# Side-chain substitutions in a minibinder against a DUF4440 protein

The target is a DUF4440 domain-containing protein from Actinomycetota.

Target sequence: MSEDQVRAVTERWAQAERASDAAAMGELLDADFRGVGPFGFVLDRQQWLDRYEGGLTITAFEWQDPQVRVFGDSAIVIGTQDQKASYQGRPSDGRFRGTQVLVRRGDEWLIAGLHLSPQRQP

Starting binder sequence: MTFKEALKDVLDQAEEKGIPVHEAIEIFDVMYAVNKTKDEALIRDFKATLSLYLPGEVDVEVGEDSVAIVDENGEVILEMRFN

A model of the two together, with the target as the first chain:
């Protein structure tokens, strides 16, 4: 049950990223969220949400093989983020190992942390 | 200058400087956050993180509607303006 709930949240996260949907993303992030980009820069919840103001054109976004582990009221999800994107013809494709930390708040699971690291191409 | 225009401008500068696109986008996201909040802790963390990846010592200059990353000689590496 908790594993299924956490899996649903991480899948909704991927859908929000794909759509650049700040409202949907905001519903998934804990108030104390911290996101760490692949180059080590840290953003809080509002700063993370502000990224969507630019409206990058995403032609494909995949959250591959998310592995969910639940530890009572917390969870860790590890997966691979593979994206194809462009901004006015400038490609911004990328592949990252992603770790999410989720916490349970009442009946909800919220993403409290996200950490991306670049993945070397096979 | 809009968000889209500011991003394009920073990415153009990054291309000229040989900064990879993914790095430049992440740097822009923080520059935008710094410009919006002027938060001292965020600026300090940004500067420390930049110094790990950019050659030489760098500084972050914050204006009313601008953020610039400068090298040890005061030359602009990347600059974002909203005027």
């Amino acid at each position: 049950m908790s594993e299924d709930q956490v899996r649903a949240v991480t899948e909704r996260w991927a859908q929000a990223e794909r759509a650049s949907d700040a409202a949907a993303m905001g519903e998934l992030l804990d108030a104390d969220f911290r996101g760490v980009g692949p180059f080590g820069f840290v953003l809080d919840r509002q700063q993370w949400l502000d990224r969507y103001e630019g409206g990058l054109t995403i032609t494909a976004f995949e959250w591959q093989d998310p592995q969910v582990r639940v530890f009572g009221d917390s969870a860790i999800v590890i997966g691979t983020q593979d994206q194809k994107a462009s901004y006015q013809g400038r490609p911004s494709d990328g592949r990252f190992r992603g770790t999410q930390v989720l916490v349970r708040r009442g009946d909800e699971w919220l993403i409290a942390g996200l950490h991306l690291s670049p993945q070397r191409q096979p | 200058m809009t968000f889209k225009e500011a991003l394009k401008d920073v990415l153009d500068q990054a291309e000229e400087k040989g900064i990879p696109v993914h790095e430049a986008i992440e740097i822009f996201d923080v520059m935008y956050a710094v410009n919006k909040t002027k938060d001292e802790a965020l600026i300090r963390d940004f500067k420390a993180t930049l110094s790990l990846y950019l050659p030489g010592e760098v500084d972050v200059e914050v204006g009313e509607d601008s953020v610039a990353i400068v090298d040890e000689n005061g030359e602009v590496i990347l600059e974002m303006r909203f005027n």

Every structure and effect on binding described here is a computed prediction, presumably a reasonable guess, and none has been measured.

## Leucine 50 to glutamine

We begin in the binder's third helix, changing leucine 50 to glutamine. Predicted binding is about the same, so the starting design remains our baseline. Both side chains rest against the target's Phe41, which suggests that glutamine's methylene groups can stand in for leucine at this ring.

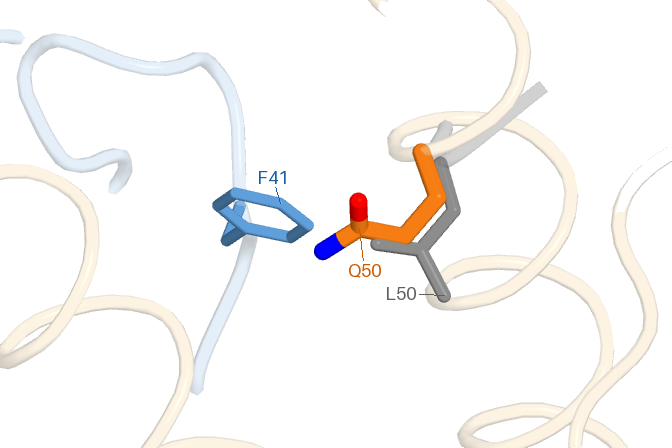
Leucine 50 to glutamine beside target Phe41, with the old side chain gray, the new one orange and the target blue. Throughout, dashed lines are the polar contacts of just the one model drawn; a bond that most other predictions lack is treated as absent in the text.

## Lysine 4 to tryptophan, glutamate 26 to isoleucine, phenylalanine 46 to tryptophan

This variant combines lysine 4 to tryptophan, glutamate 26 to isoleucine and phenylalanine 46 to tryptophan, in helices 1, 2 and 3 respectively. The calculation strongly disfavors it.

In the baseline, which we keep, Lys4 meets the target's Gly54 and Tyr87, Glu26 hydrogen bonds to the target backbone at Phe39 and Phe41, and Phe46 leans on that same Phe41. The variant cannot be placed reliably on the target, and we cannot single out a culprit.

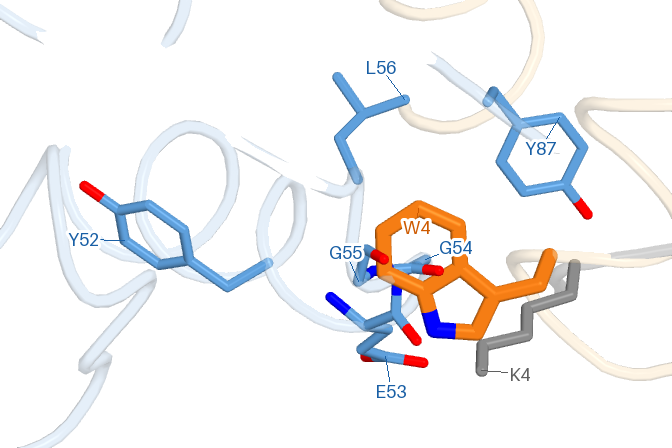
Lysine 4 to tryptophan, overlaid on the baseline pose, near target Glu53, Gly54 and Tyr87.

## Phenylalanine 3 to lysine, valine 30 to isoleucine, isoleucine 43 to phenylalanine

Now we take phenylalanine 3 to lysine, valine 30 to isoleucine and isoleucine 43 to phenylalanine, again one per helix. Predicted binding is weaker, and the baseline stands.

Originally, Phe3 covers the target's Glu53 and Gly54, Val30 touches the target's Phe41, and Ile43 has no consistent partner. The variant's position on the target is uncertain, so its contacts offer no explanation.

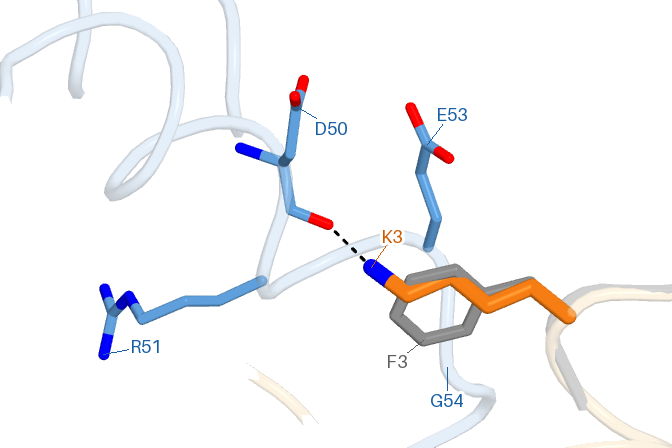
Phenylalanine 3 to lysine, with target Asp50, Arg51, Glu53 and Gly54.

## Leucine 50 to methionine

Back in helix 3, leucine 50 to methionine is computed to be roughly neutral, and we keep leucine. Methionine preserves the contact with the target's Phe41, as glutamine does, so this position seems tolerant of side chains of similar size.

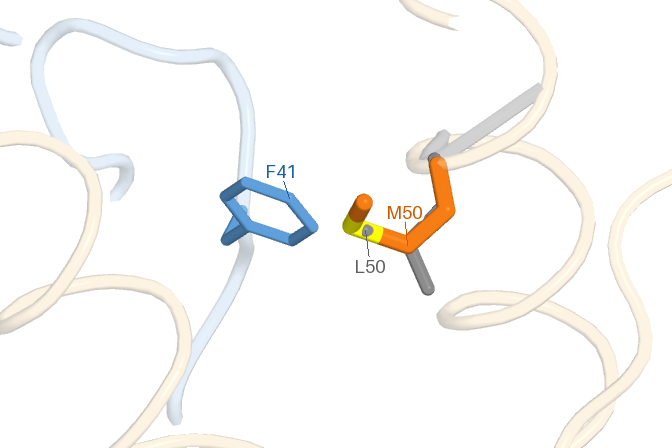
Leucine 50 to methionine next to target Phe41.

## Glutamate 23 to asparagine

In helix 2, glutamate 23 to asparagine makes little difference to predicted binding and is not carried forward. Either residue lies against the target's Phe39, and the binder's Ile25 picks up a contact with the target's Tyr87. The negative charge at position 23 appears dispensable.

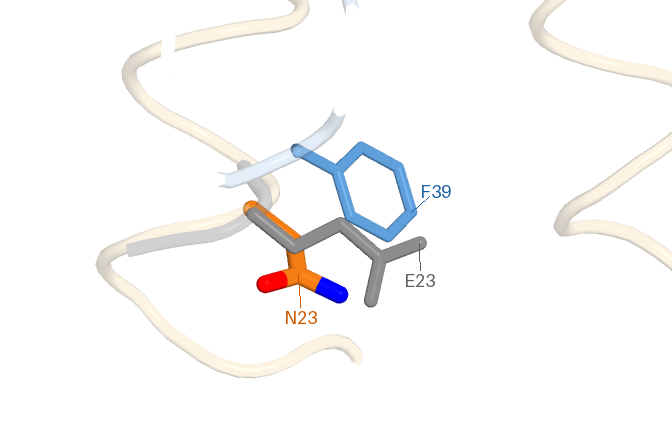
Glutamate 23 to asparagine beside target Phe39.

## Lysine 4 to histidine, glutamate 26 to tryptophan, alanine 33 to tryptophan

Here lysine 4 to histidine in helix 1 joins glutamate 26 to tryptophan and alanine 33 to tryptophan in helix 2. The combination is computed to be highly unfavorable, so we set it aside.

No trustworthy arrangement of the complex emerges. Tryptophan cannot reproduce the carboxylate with which Glu26 engages the target backbone, and it may be too bulky where Ala33 meets the target's Gln47. Both are inferences, and replacing Lys4 could matter too.

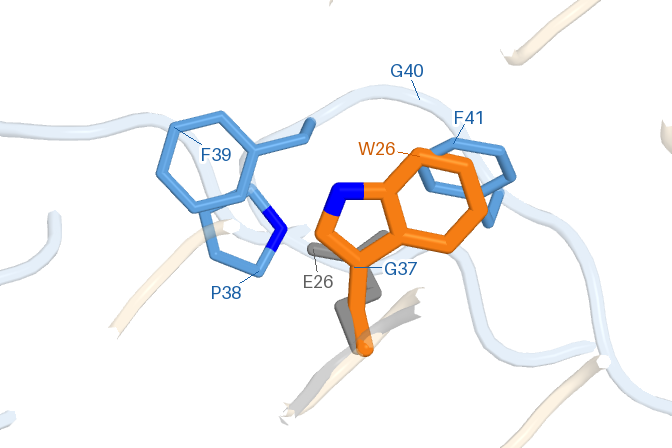
Glutamate 26 to tryptophan, overlaid on the baseline pose, with target Gly37 through Phe41.

## Tyrosine 53 to asparagine

Next, in helix 3, we change tyrosine 53 to asparagine. Predicted binding is much stronger, and this variant becomes the baseline.

Tyrosine simply lies against Phe39, in a target loop. Asparagine instead hydrogen bonds to the backbone of Phe39 and touches the target's Phe41, while the binder's Glu26 gains contact with the target's Pro38. A likely reading is that the compact amide satisfies a backbone polar group that the long tyrosine is poorly placed to bond with.

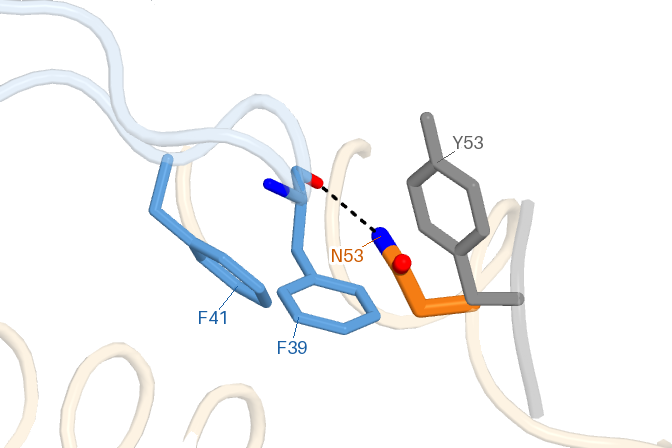
Tyrosine 53 to asparagine, with target Phe39 and Phe41.

## Valine 21 to asparagine

With valine 21 to asparagine in helix 2, the calculation shows no real preference, and valine stays. Valine touches the target's Ser92, whereas asparagine meets Arg90 and hydrogen bonds to the backbone of Pro91 in the same target loop. The binder's Glu26 loses its Pro38 contact. The new bond may only repay that loss and the cost of taking an amide out of water.

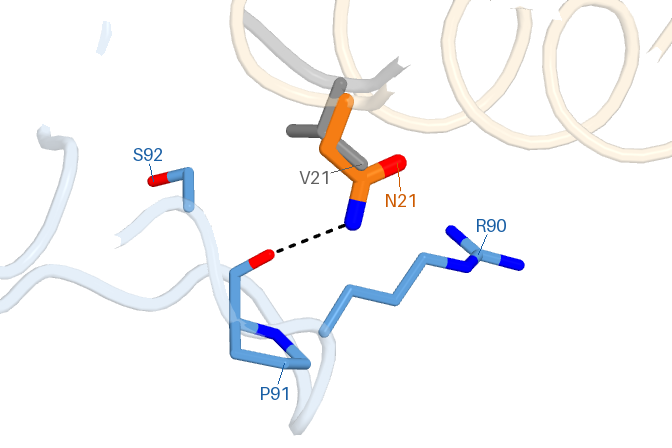
Valine 21 to asparagine alongside target Arg90, Pro91 and Ser92.

## Lysine 8 to isoleucine, glutamate 23 to isoleucine, aspartate 45 to histidine

We now replace a charged residue in each of helices 1 to 3: lysine 8 to isoleucine, glutamate 23 to isoleucine and aspartate 45 to histidine. Predicted binding is far weaker, leaving the baseline in place.

Locally, little looks amiss. Ile8 keeps the target's Gln88 and adds Tyr87, Ile23 stays on the target's Phe39, and His45 firms up a marginal contact with the target's Val42. Elsewhere, however, binder His22 loses target Phe96, and binder Glu26 loses its hydrogen bond to the Phe41 backbone. These indirect losses may outweigh the gains, though we cannot trace them to one substitution.

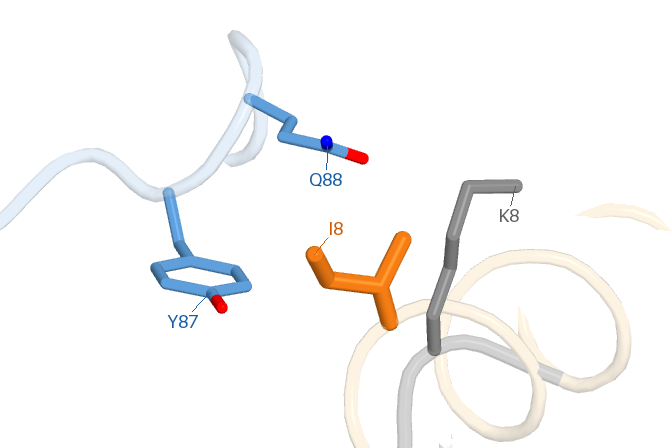
Lysine 8 to isoleucine near target Tyr87 and Gln88.

## Leucine 7 to glycine

Changing leucine 7 to glycine in helix 1 is favored by the calculation, and we adopt it into the baseline. By this point leucine only grazes the target's Leu56, and glycine merely brushes the target's Tyr87. The binder's His22 also stops resting against the target's Asp93. These contacts do not explain the gain, particularly as glycine usually destabilizes a helix.

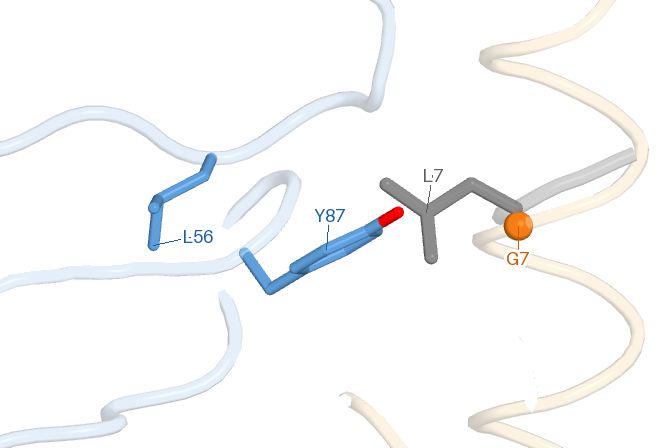
Leucine 7 to glycine, with target Leu56 and Tyr87.

## Asparagine 53 to methionine

Returning to helix 3, we try asparagine 53 to methionine. It is computed to be unfavorable, so asparagine stays. Methionine still touches the target's Phe41 but gives up the hydrogen bond to the Phe39 backbone. The binder's His22 and Glu26 also lose the target's Phe96 and Pro38, respectively. This supports the idea that position 53 benefits from a well-placed polar group.

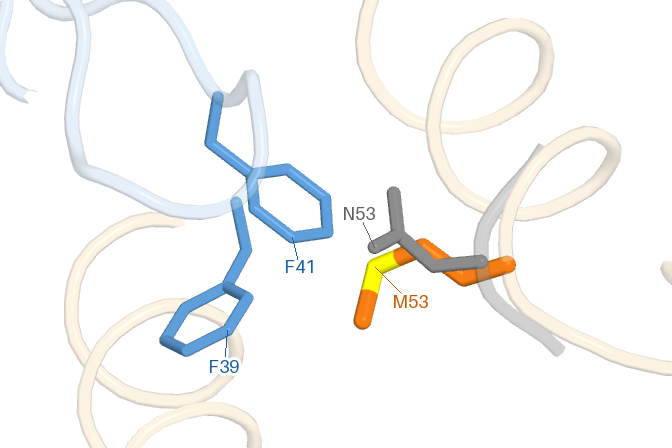
Asparagine 53 to methionine beside target Phe39 and Phe41.

## Histidine 22 to isoleucine, glutamate 23 to leucine, phenylalanine 28 to alanine

These substitutions all fall in helix 2: histidine 22 to isoleucine, glutamate 23 to leucine and phenylalanine 28 to alanine. Together they give stronger predicted binding, and all three enter the baseline.

Ile22 keeps the target's Phe39 and Ser92, while giving up histidine's contact with Phe96 and its hydrogen bonds to the backbone of Ser92 and Asp93. Leu23 reaches the target's Phe41 as well as Phe39. Ala28 loses only a faint contact with the target's Tyr87. Elsewhere, binder Lys4 gains a backbone-to-backbone hydrogen bond with target Glu53, and binder Asn53 shifts its packing from Phe41 to Phe39.

Better hydrophobic cover for the two target rings is a plausible explanation, but the credit belongs to the set. Recall that isoleucine at position 23 appears in a strongly disfavored combination.

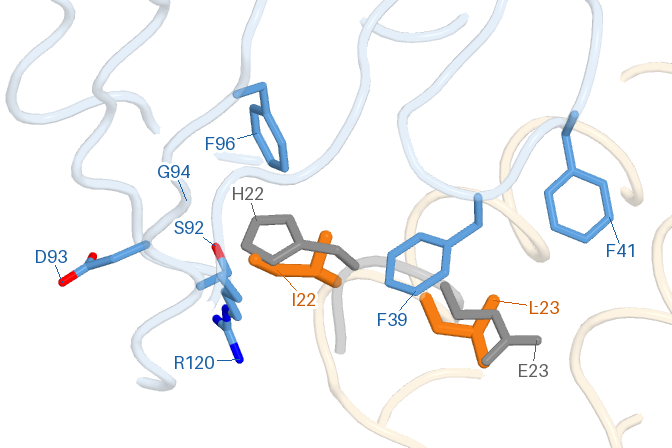
Histidine 22 to isoleucine and glutamate 23 to leucine, with target residues including Phe39, Phe41, Ser92 and Phe96.

## Asparagine 53 to histidine

Asparagine 53 to histidine, in helix 3, leaves predicted binding essentially level, and we retain asparagine. Histidine keeps both the contact and the backbone hydrogen bond with the target's Phe39, and also reaches Phe41. A ring therefore seems acceptable here when it can supply that bond.

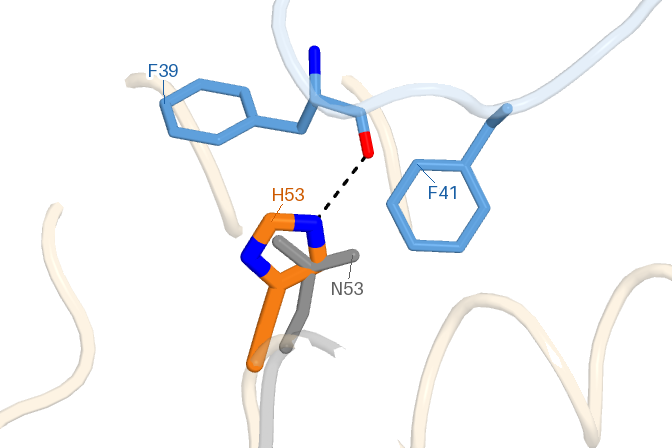
Asparagine 53 to histidine next to target Phe39 and Phe41.

## Aspartate 29 to glutamine

When we change aspartate 29 to glutamine in helix 2, predicted binding weakens, so the baseline holds. Both residues lie against the target's Arg51. Although no salt bridge is modelled, aspartate's negative charge may complement that arginine. In helix 1, Leu11 gains the target's Arg90, but Lys4 and Lys8 lose backbone hydrogen bonds with the target's Glu53 and Tyr87, which could also contribute.

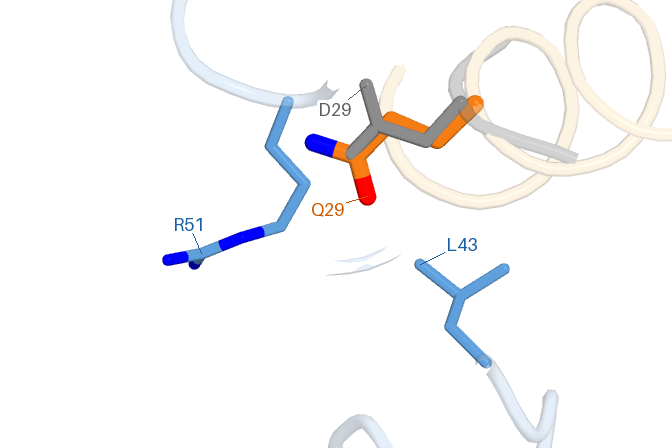
Aspartate 29 to glutamine, with target Leu43 and Arg51.

## Glutamate 15 to valine

In helix 1, glutamate 15 to valine is neither favored nor disfavored by the calculation, and glutamate remains. Its salt bridge to the target's Arg90 gives way to nonpolar contact with Arg90 and Tyr87. Binder Asp12 gains hydrogen bonds to target Tyr87 and Gln88, and binder Leu11 reaches target Leu56. Meanwhile the binder's Lys8 and Leu23 let go of Gln88 and Phe41, respectively. The exchanges apparently cancel.

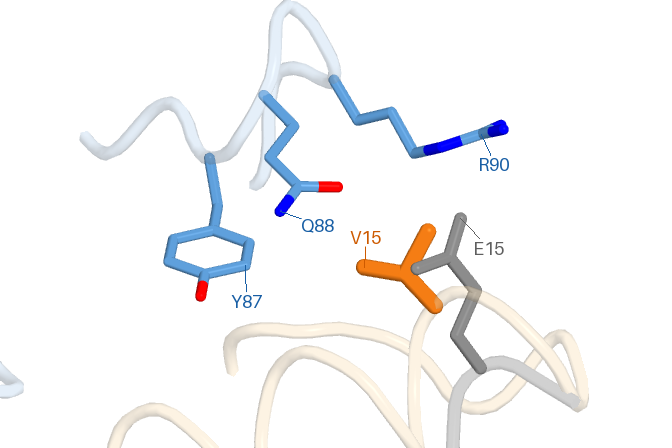
Glutamate 15 to valine near target Tyr87, Gln88 and Arg90.

## Leucine 11 to tyrosine, glutamate 26 to isoleucine, phenylalanine 46 to arginine

This variant spans helices 1 to 3 with leucine 11 to tyrosine, glutamate 26 to isoleucine and phenylalanine 46 to arginine. It is heavily disfavored by the calculation, and we leave it behind.

In the baseline, Leu11 rests on the target's Tyr87, Glu26 bonds to the target backbone, and Phe46 sits against the target's Phe41. The new complex is too uncertain to interpret. Every variant replacing Glu26 fares this badly, which suggests that its carboxylate matters, although none changes it alone.

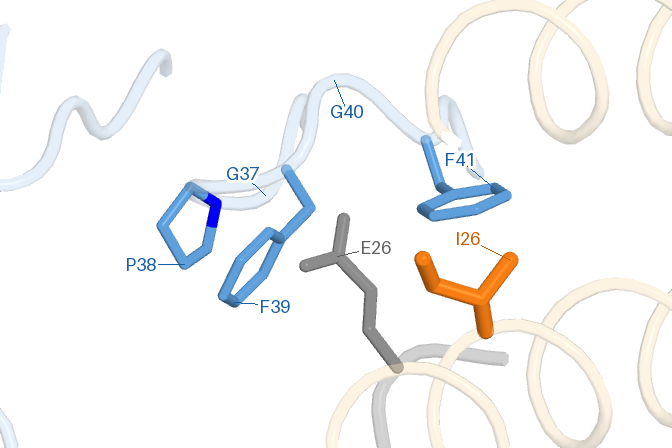
Glutamate 26 to isoleucine, overlaid on the baseline pose, with target Gly37 through Phe41.

## Glutamate 15 to glutamine, leucine 42 to tyrosine, asparagine 53 to phenylalanine

Consider glutamate 15 to glutamine in helix 1, with leucine 42 to tyrosine and asparagine 53 to phenylalanine in helix 3. The set is computed to be unfavorable and is not adopted.

Gln15 touches the target's Arg90 without the salt bridge, and Phe53 meets the target's Phe39 and Phe41 without the backbone hydrogen bond. The binder's Tyr42 and Glu26 gain hydrogen bonds to the target backbone at Val42 and Gly37, while its Ile22 and Leu23 lose the target's Ser92 and Phe41. Losing the bond at position 53 fits the earlier pattern, but its effect is not isolated here.

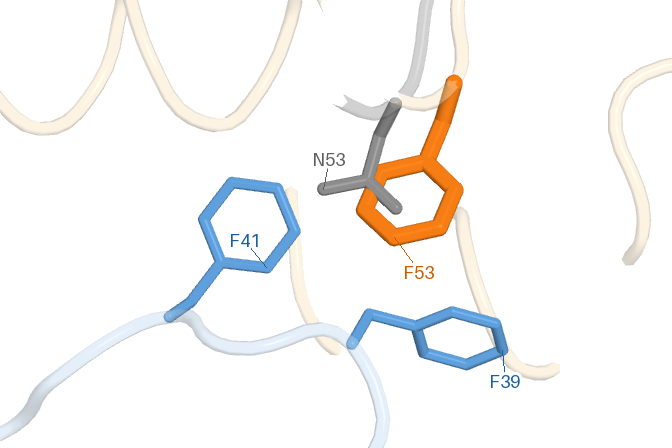
Asparagine 53 to phenylalanine beside target Phe39 and Phe41.

## Leucine 42 to glycine

Taking leucine 42 to glycine in helix 3 gives weaker predicted binding, so we keep leucine. It only skims the target's Val42 and Gln47, and glycine makes no lasting contact. So small a loss hardly explains the result; leucine may instead help support the binder's helix.

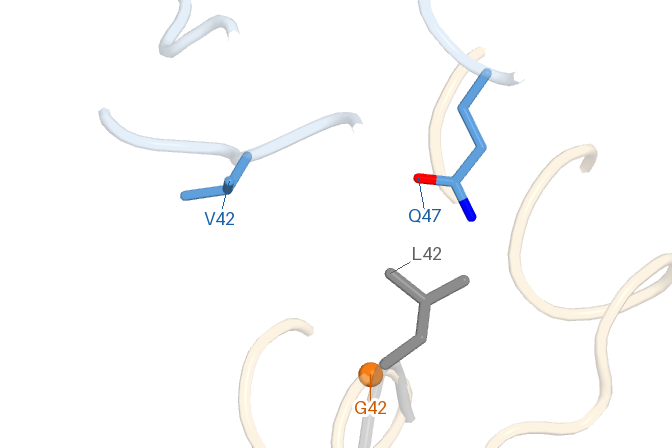
Leucine 42 to glycine, with target Val42 and Gln47.

## The resulting design and what the target wants

The best design overall carries leucine 7 to glycine, histidine 22 to isoleucine, glutamate 23 to leucine, phenylalanine 28 to alanine and tyrosine 53 to asparagine. Its predicted binding is much stronger than the starting design's, and its interface is modelled with confidence.

Final binder sequence: MTFKEAGKDVLDQAEEKGIPVILAIEIADVMYAVNKTKDEALIRDFKATLSLNLPGEVDVEVGEDSVAIVDENGEVILEMRFN

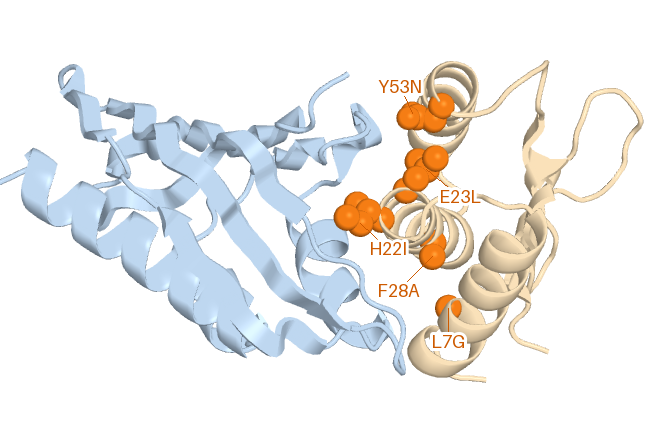
The whole final complex, with the target pale blue, the binder pale orange and side chains that differ from the start as orange spheres.

The predictions favor a binder that surrounds the target's Phe39 and Phe41 with largely nonpolar side chains while hydrogen bonding to their backbone. The binder's Ile22, Leu23, Ile27, Val30, Phe46, Thr49 and Leu50 provide the cover. Glu26 and a compact polar residue at position 53, asparagine or histidine, provide the bonds.

Around this center, the binder's Phe3 and Lys4 meet the target's Glu53 and Gly54, and its Lys8 and Leu11 meet the target's Tyr87. Charges are complementary: binder Asp29 lies by target Arg51, binder Asp12 and Glu15 pair with target Arg90, and binder Lys36 pairs with target Asp50. Binder positions 15, 21 and 50 tolerate the single substitutions tried.

The calculations disfavor tyrosine or methionine at binder position 53, glutamine at 29, and every tested combination that removes Glu26. Glycine needs judging site by site, since it is favored at position 7 and disfavored at 42.